# Tuning a nanobody against a Streptomyces lectin domain protein

The target is a ricin B lectin domain-containing protein from Streptomyces: MLAAVTVPPASAATPPPTAGKYTVRVAHSGKCLGPRDDSTAEGVVIVQQPCDGRPSQKVTLITARGDIPANSFFFRTSTGLCWNVKDNIHHVGVPIIQWPCSRAMNEVFTAYGDHHPWDGYILRTHTTRPKYWNCLHIRDASTADDATLIQHPCNLHGDGILNDTFHLTPA

The starting nanobody, numbered sequentially along the chain: QVQLVESGGGLVRTGGSLRLSCAASGSSLFILLTKWYRQAPGLQREWIATIKQDGSTKYASSVEGRFTGSRENEETVYLYLNNLEPEDTAVYYCEVYFLGRRRSYWGQGTQVTVSS

The predicted pose of the binder on its target:
């Protein structure tokens, strides 16, 4: 059956995030992202923890420029480090760490989303060999404290798990 | 705003070839999955091809071996139509799923007409 093009009338799409300071909350657990143990050290993994307003749970999104998609950002921590796909590895399960900001592509994350009942963002990673494209996930959809932020193949919307969906709340 | 436009249709003779394009425009779009359909006059719409983000493809038996789908980039997918026959005359549509969107999007269609 030919559907008349059944795309609903465009509702106001969720605007992309703008540069600025945010708390990052993952939808499936409602928890906030920050470095394990509130550490200031280089190389520490980013994990989910109860949201409590502490400075380590705030990041500054800085617009990334270049031959990259629109709505791409560096995520700078409260201590001046950047979220970084560890060692620029493209494999599934690679953790996100905090690392001295180098402005390399493995520190770039691109936001995708729309406002219809899903109001969070999908955050796409960039590594040197994307055979398929990876997105940020909480490992295993765990709801536990200290579950690790990783990269994992991007999902078609509709899986319902939402460990790949992030709310950016101005801070 | 998302806009999805098919193009590349036209009039060709039997045995000819065309390249159809399904192109998205808008902010922050990334195609994960494209499906192609066609509808001939008086017939039901028929699925003919699926192209995934990794470039893998699947085809209806009516077109396998003659049609080839490929992903050009994050926002554009092609369907190559070869060895066209009059029975391939139809309006061709793409249906696209984007990263971070809950629904699929459709273009307006592009006419392919194959003459003897």
């Amino acid at each position: 059956m030919l559907a008349a093009v059944t795309v609903p009338p465009a509702s106001a799409a969720t605007p992309p995030p703008t540069a600025g300071k945010y708390t990052v909350r993952v939808a499936h657990s409602g928890k906030c992202l920050g470095p394990r143990d509130d550490s200031t050290a280089e190389g520490v993994v980013i994990v989910q923890q109860p949201c409590d307003g502490r400075p380590s749970q705030k990041v500054t999104l800085i617009t990334a420029r270049g031959d990259i998609p629109a709505n791409s950002f560096f995520f700078r921590t409260s201590t001046g480090l950047c979220w970084n796909v560890k060692d620029n590895i493209h494999h599934v399960g690679v953790p996100i760490i905090q690392w001295p900001c180098s402005r390399a592509m493995n520190e770039v994350f691109t936001a995708y989303g729309d406002h219809h009942p899903w109001d969070g963002y999908i955050l796409r990673t960039h590594t040197t060999r994307p055979k398929y494209w990876n997105c940020l996930h909480i490992r295993d959809a765990s709801t536990a404290d200290d579950a690790t932020l990783i990269q994992h193949p991007c999902n078609l919307h509709g899986d319902g798990i939402l460990n790949d969906t992030f709310h950016l709340t101005p801070a | 705003q998302v806009q999805l436009v098919e193009s590349g249709g036209g009039l060709v003779r039997t045995g000819g070839s065309l390249r159809l394009s399904c192109a998205a425009s808008g902010s922050s779009l990334f195609i994960l999955l494209t499906k192609w359909y066609r509808q001939a006059p008086g017939l039901q719409r028929e699925w003919i091809a699926t192209i995934k983000q990794d470039g893998s493809t699947k085809y209806a038996s009516s077109v396998e071996g003659r049609f080839t789908g490929s992903r050009e980039n994050e926002e554009t997918v092609y369907l190559y139509l070869n060895n066209l026959e009059p029975e391939d005359t139809a309006v061709y549509y793409c249906e696209v799923y984007f990263l971070g969107r809950r629904r699929s999007y459709w273009g307006q269609g592009t006419q392919v007409t194959v003459s003897s």

Nothing here is measured: every structure and every effect on binding is a computed prediction.

1. With F30Y in CDR1, the nanobody is predicted to bind less tightly. The swap adds a hydroxyl to an aromatic ring, but neither version can be placed reliably on the target, so no contact explains the loss.

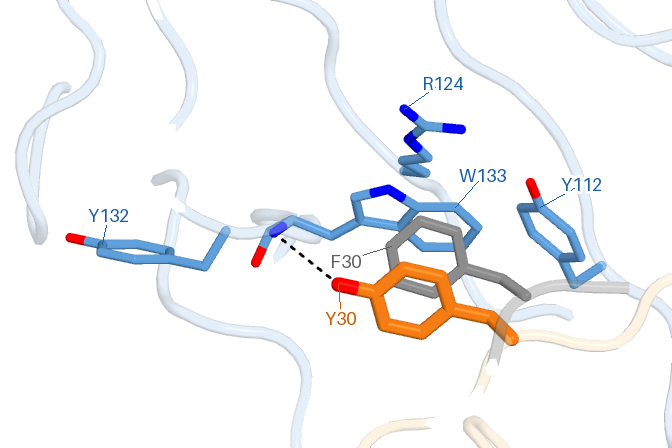
F30Y with target Y112, R124, Y132 and W133, showing the old side chain in gray, the new in orange and target residues in blue. Dashes in these pictures mark polar contacts in a single prediction; the text goes by what most predictions agree on, which may be fewer bonds.

2. For predicted binding, R102Q in CDR3 is harmful. It removes a positive charge, though with both binding poses uncertain, that charge has no identifiable partner. R102 stays.

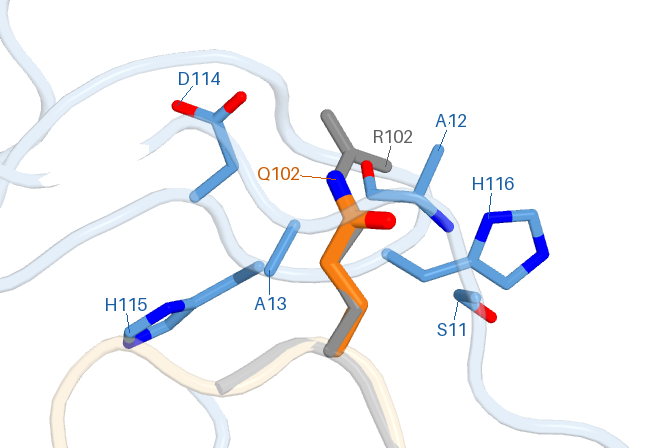
R102Q with target D114, H115 and H116, the old binder laid onto the new pose.

3. Taken on its own, R103F in CDR3 appears binding-neutral in the model. Trading a charged side chain for an aromatic one still gives no dependable pose, and the starting nanobody remains the parent sequence.

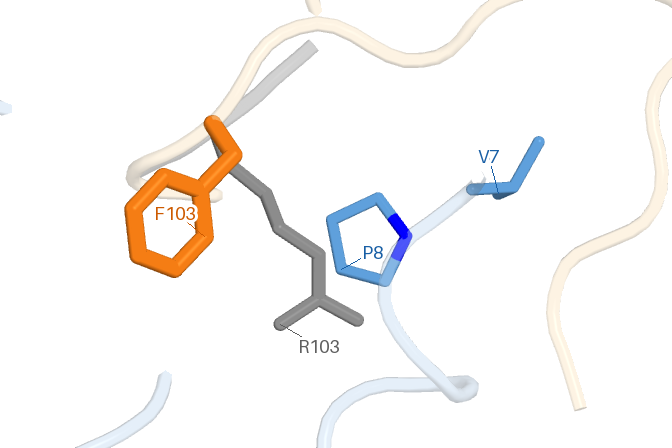
R103F with target V7 and P8.

4. The candidate bearing G100E is predicted to underperform the parent sequence. Glutamate adds bulk and charge to CDR3 and restricts its backbone, but there are no reliable contacts to show which of these matters. G100 stays.

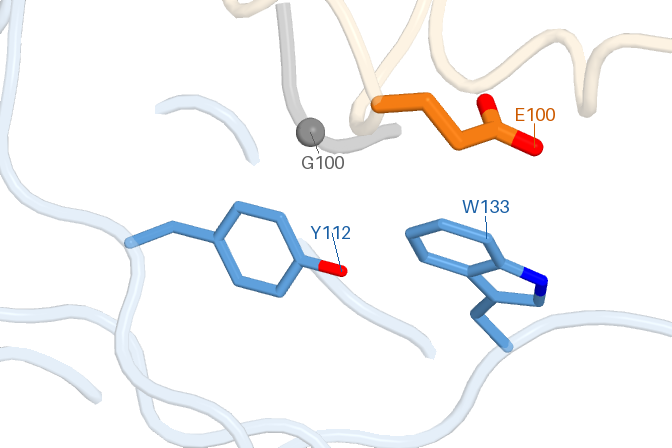
G100E with target Y112 and W133, the old binder laid onto the new pose.

5. The computed effect of D54P in CDR2 is favorable. The nanobody now takes a defined position, with P54 resting against the target loop residues K131, Y132 and W133. Proline stiffens the backbone and offers a nonpolar ring that suits aromatic neighbors, and either property may help. This candidate becomes the parent sequence.

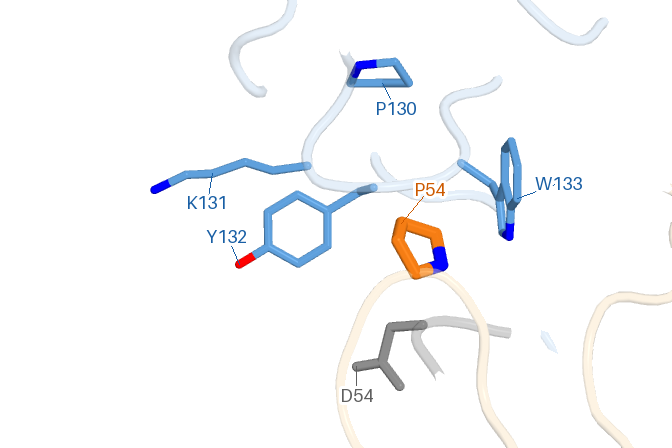
D54P with target P130, K131, Y132 and W133.

6. This candidate tries P54Q, and modelled binding drops. The fit against target K131, Y132 and W133 gives way to an uncertain pose. Since aspartate and glutamine both fare worse here, proline probably does more than remove a charge. P54 stays.

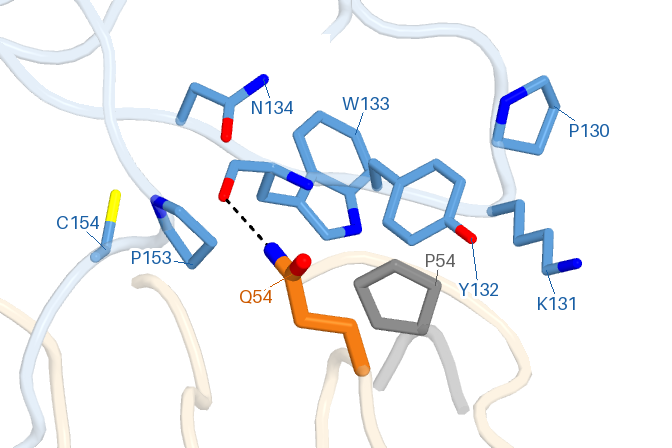
P54Q with target P130, K131, Y132 and W133.

7. With L33E in CDR1 and L99I in CDR3, the nanobody is expected to bind more tightly. E33 lies against target L156, as the leucine did. I99 keeps its predecessor's contacts with target Y112, I122, R124 and C154 but loses C135, so the same largely nonpolar patch meets a differently branched side chain. Elsewhere, the binder's P54 reaches target P130, and its R102 gains a hydrogen bond to target T165. A small shift in seating may explain the gain, though neither swap can be credited alone. Both carry forward.

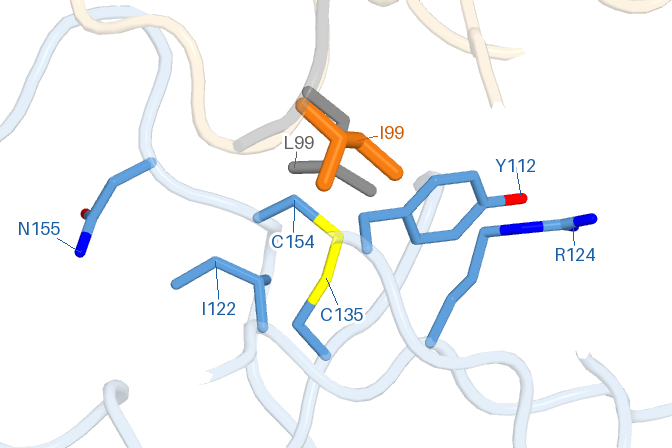
L99I with target Y112, I122, R124, C135 and C154.

8. For predicted binding, the combination of K52N in CDR2 with Y97S and R101Y in CDR3 is beneficial. N52 grazes target W133, where lysine had no consistent partner. S97 still touches target L156 and replaces tyrosine's packing against H157 with a hydrogen bond. Y101 both leans on and hydrogen-bonds to target H115, whereas arginine only brushed G113 and H115. Histidine can pair with hydroxyls and aromatic rings alike, which may outweigh the loss of the bond from binder R102 to target T165. All three swaps join the parent sequence, their separate contributions unknown.

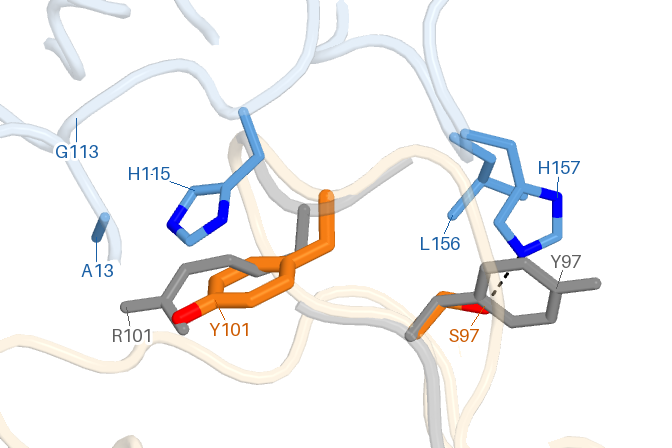
R101Y and Y97S with target G113, H115, L156 and H157.

9. Taken together, S28Q, E33I and I99N appear to strongly disfavor binding in the model. In the parent sequence, CDR1's S28 skims target P16, N71 and Y112, E33 meets L156, and I99 sits on Y112, I122 and R124. The candidate has no trustworthy pose. Putting polar asparagine on that largely nonpolar patch is a plausible cause, but the other swaps cannot be cleared. None is kept.

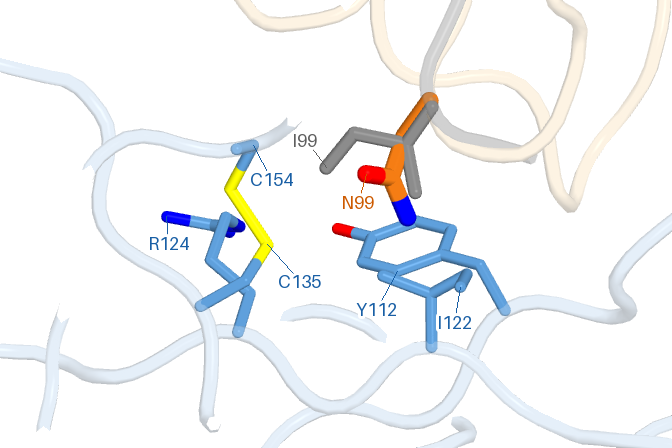
I99N with target Y112, I122 and R124, the variant laid onto the earlier design's pose.

10. The candidate bearing S27I in CDR1 is predicted to fall far below the parent sequence. S27 has no lasting contact with the target, yet with isoleucine the whole pose becomes uncertain. The contacts do not explain this; perhaps the branched side chain alters the loop's preferred shape. S27 stays.

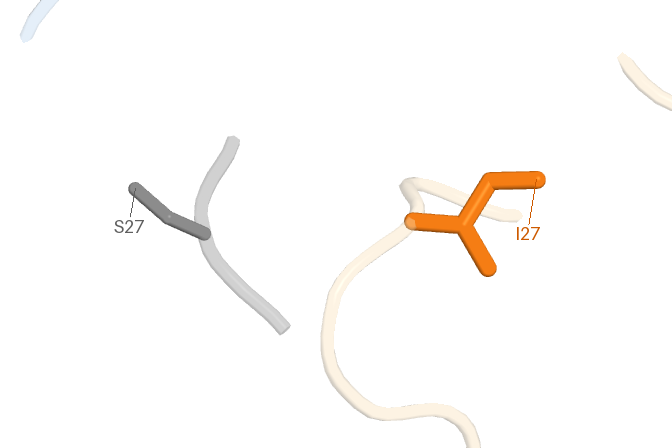
S27I, the variant laid onto the earlier design's pose, with no target residue close enough to draw.

11. The computed effect of S97V, R102H and R103H, all in CDR3, is neutral. V97 touches target L156 and H157 but lacks serine's hydrogen bond. H102 exchanges arginine's contact with target H116 for packing against W118 and G158, plus hydrogen bonds to D114 and the G158 backbone. H103 loses a faint contact with target H157. Gains and losses may cancel, and the parent sequence is unchanged.

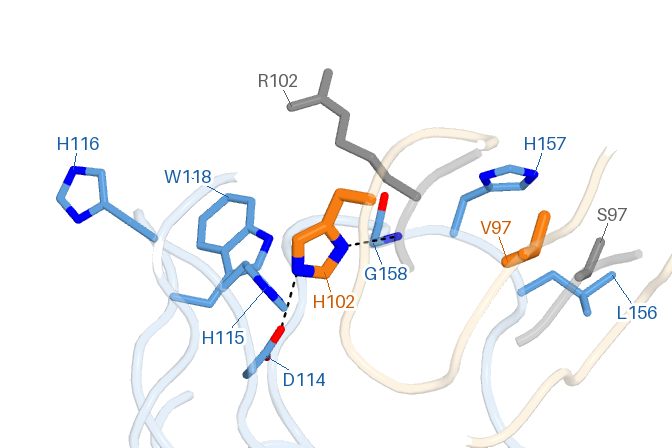
R102H and S97V with target D114, H116, W118, L156, H157 and G158.

12. This candidate tries F30E, Q53M and I99D, one in each CDR, and modelled binding drops sharply. Before the swaps, F30 nestles against target Y112, R124 and W133, Q53 against Y132, and I99 against Y112, I122 and R124. Afterwards, the nanobody cannot be placed with confidence. Acids might look like good partners for target R124, but stripping water from two carboxylates while giving up nonpolar packing probably costs too much. Q53M may also contribute, and all three are discarded.

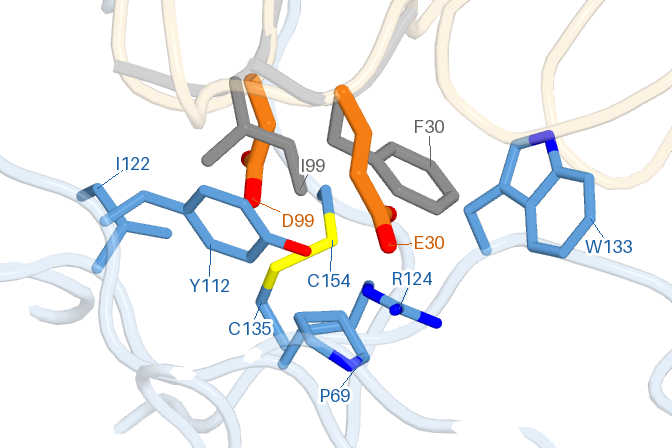
I99D and F30E with target Y112, I122, R124 and W133, the variant laid onto the earlier design's pose.

13. With S28M in CDR1, the nanobody is predicted to bind more tightly. Serine only skimmed target P16, N71 and Y112, while methionine settles against P16 and N71. Its longer, flexible side chain probably fills space that serine leaves open. The binder's framework residue E74 also gains a hydrogen bond to target Y112. This candidate becomes the parent sequence.

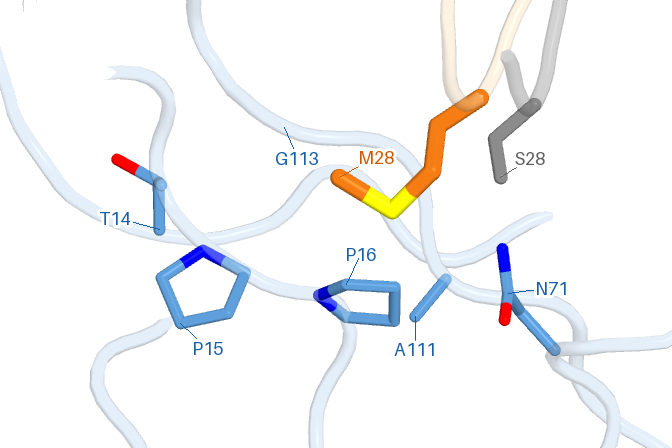
S28M with target T14, P15, P16 and N71.

14. For predicted binding, S27I, now beside M28, is harmful. Isoleucine reaches target P16, where serine had no regular partner, but the binder's I99 loses contact with target C154. An added contact need not be a net gain, and two losses with this swap suggest that the loop accommodates serine better. S27 stays.

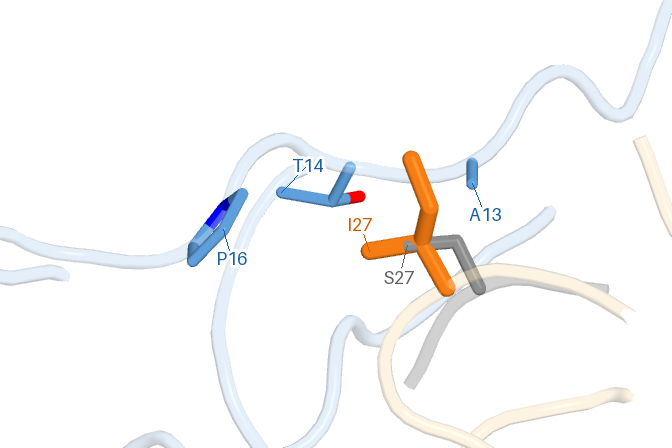
S27I with target A13, T14 and P16.

15. Taken on its own, Y105M in CDR3 appears binding-neutral in the model. Neither side chain engages the target consistently. The binder's I99 again loses target C154, so that contact alone is unlikely to explain the previous candidate's decline. The swap is not kept.

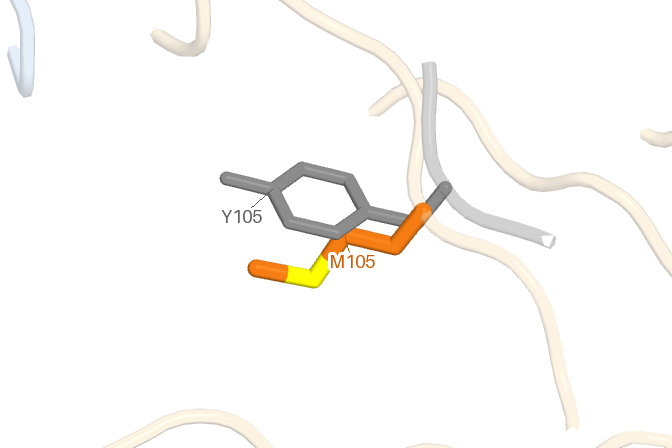
Y105M, with no target residue close enough to draw.

The best design overall is candidate 13, which carries S28M, L33E, K52N, D54P, Y97S, L99I and R101Y. It is predicted to bind far better than the starting nanobody, although confidence in its modelled interface is only moderate.

Its sequence is: QVQLVESGGGLVRTGGSLRLSCAASGSMLFILETKWYRQAPGLQREWIATINQPGSTKYASSVEGRFTGSRENEETVYLYLNNLEPEDTAVYYCEVSFIGYRRSYWGQGTQVTVSS

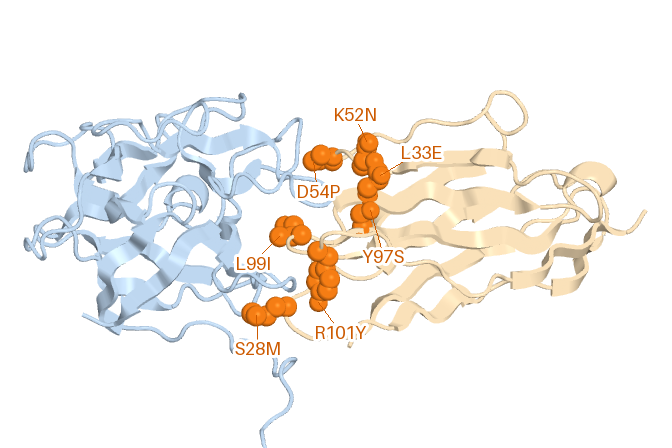
The final complex, with the target in pale blue, the binder in pale orange and side chains that differ from the start as orange spheres.

So what does this target want from a binder? The predictions favor nonpolar side chains over its Y112, I122, R124 and W133, supplied here by the binder's aromatic F30 and branched I99, with L32 covering target W133, C154 and L156. They favor proline at binder position 54, against the target loop from P130 to W133, and methionine at 28, against target P16 and N71. Those two have the clearest support, because each comes from a single swap.

Around that core, the favored design uses more polar groups. The binder's S97 hydrogen-bonds to target H157, G100 pairs backbone to backbone with H115, and Y101, R102 and E33 rest on target H115, H116 and L156, respectively. The framework takes part too: binder R71 lies against target W133, and E74 forms a hydrogen bond with Y112 and a salt bridge with R124.

The predictions argue against aspartate or glutamine at binder position 54 and isoleucine at 27. They also suggest avoiding acids at 30 and 99 and asparagine at 99, though that evidence comes only from combined swaps.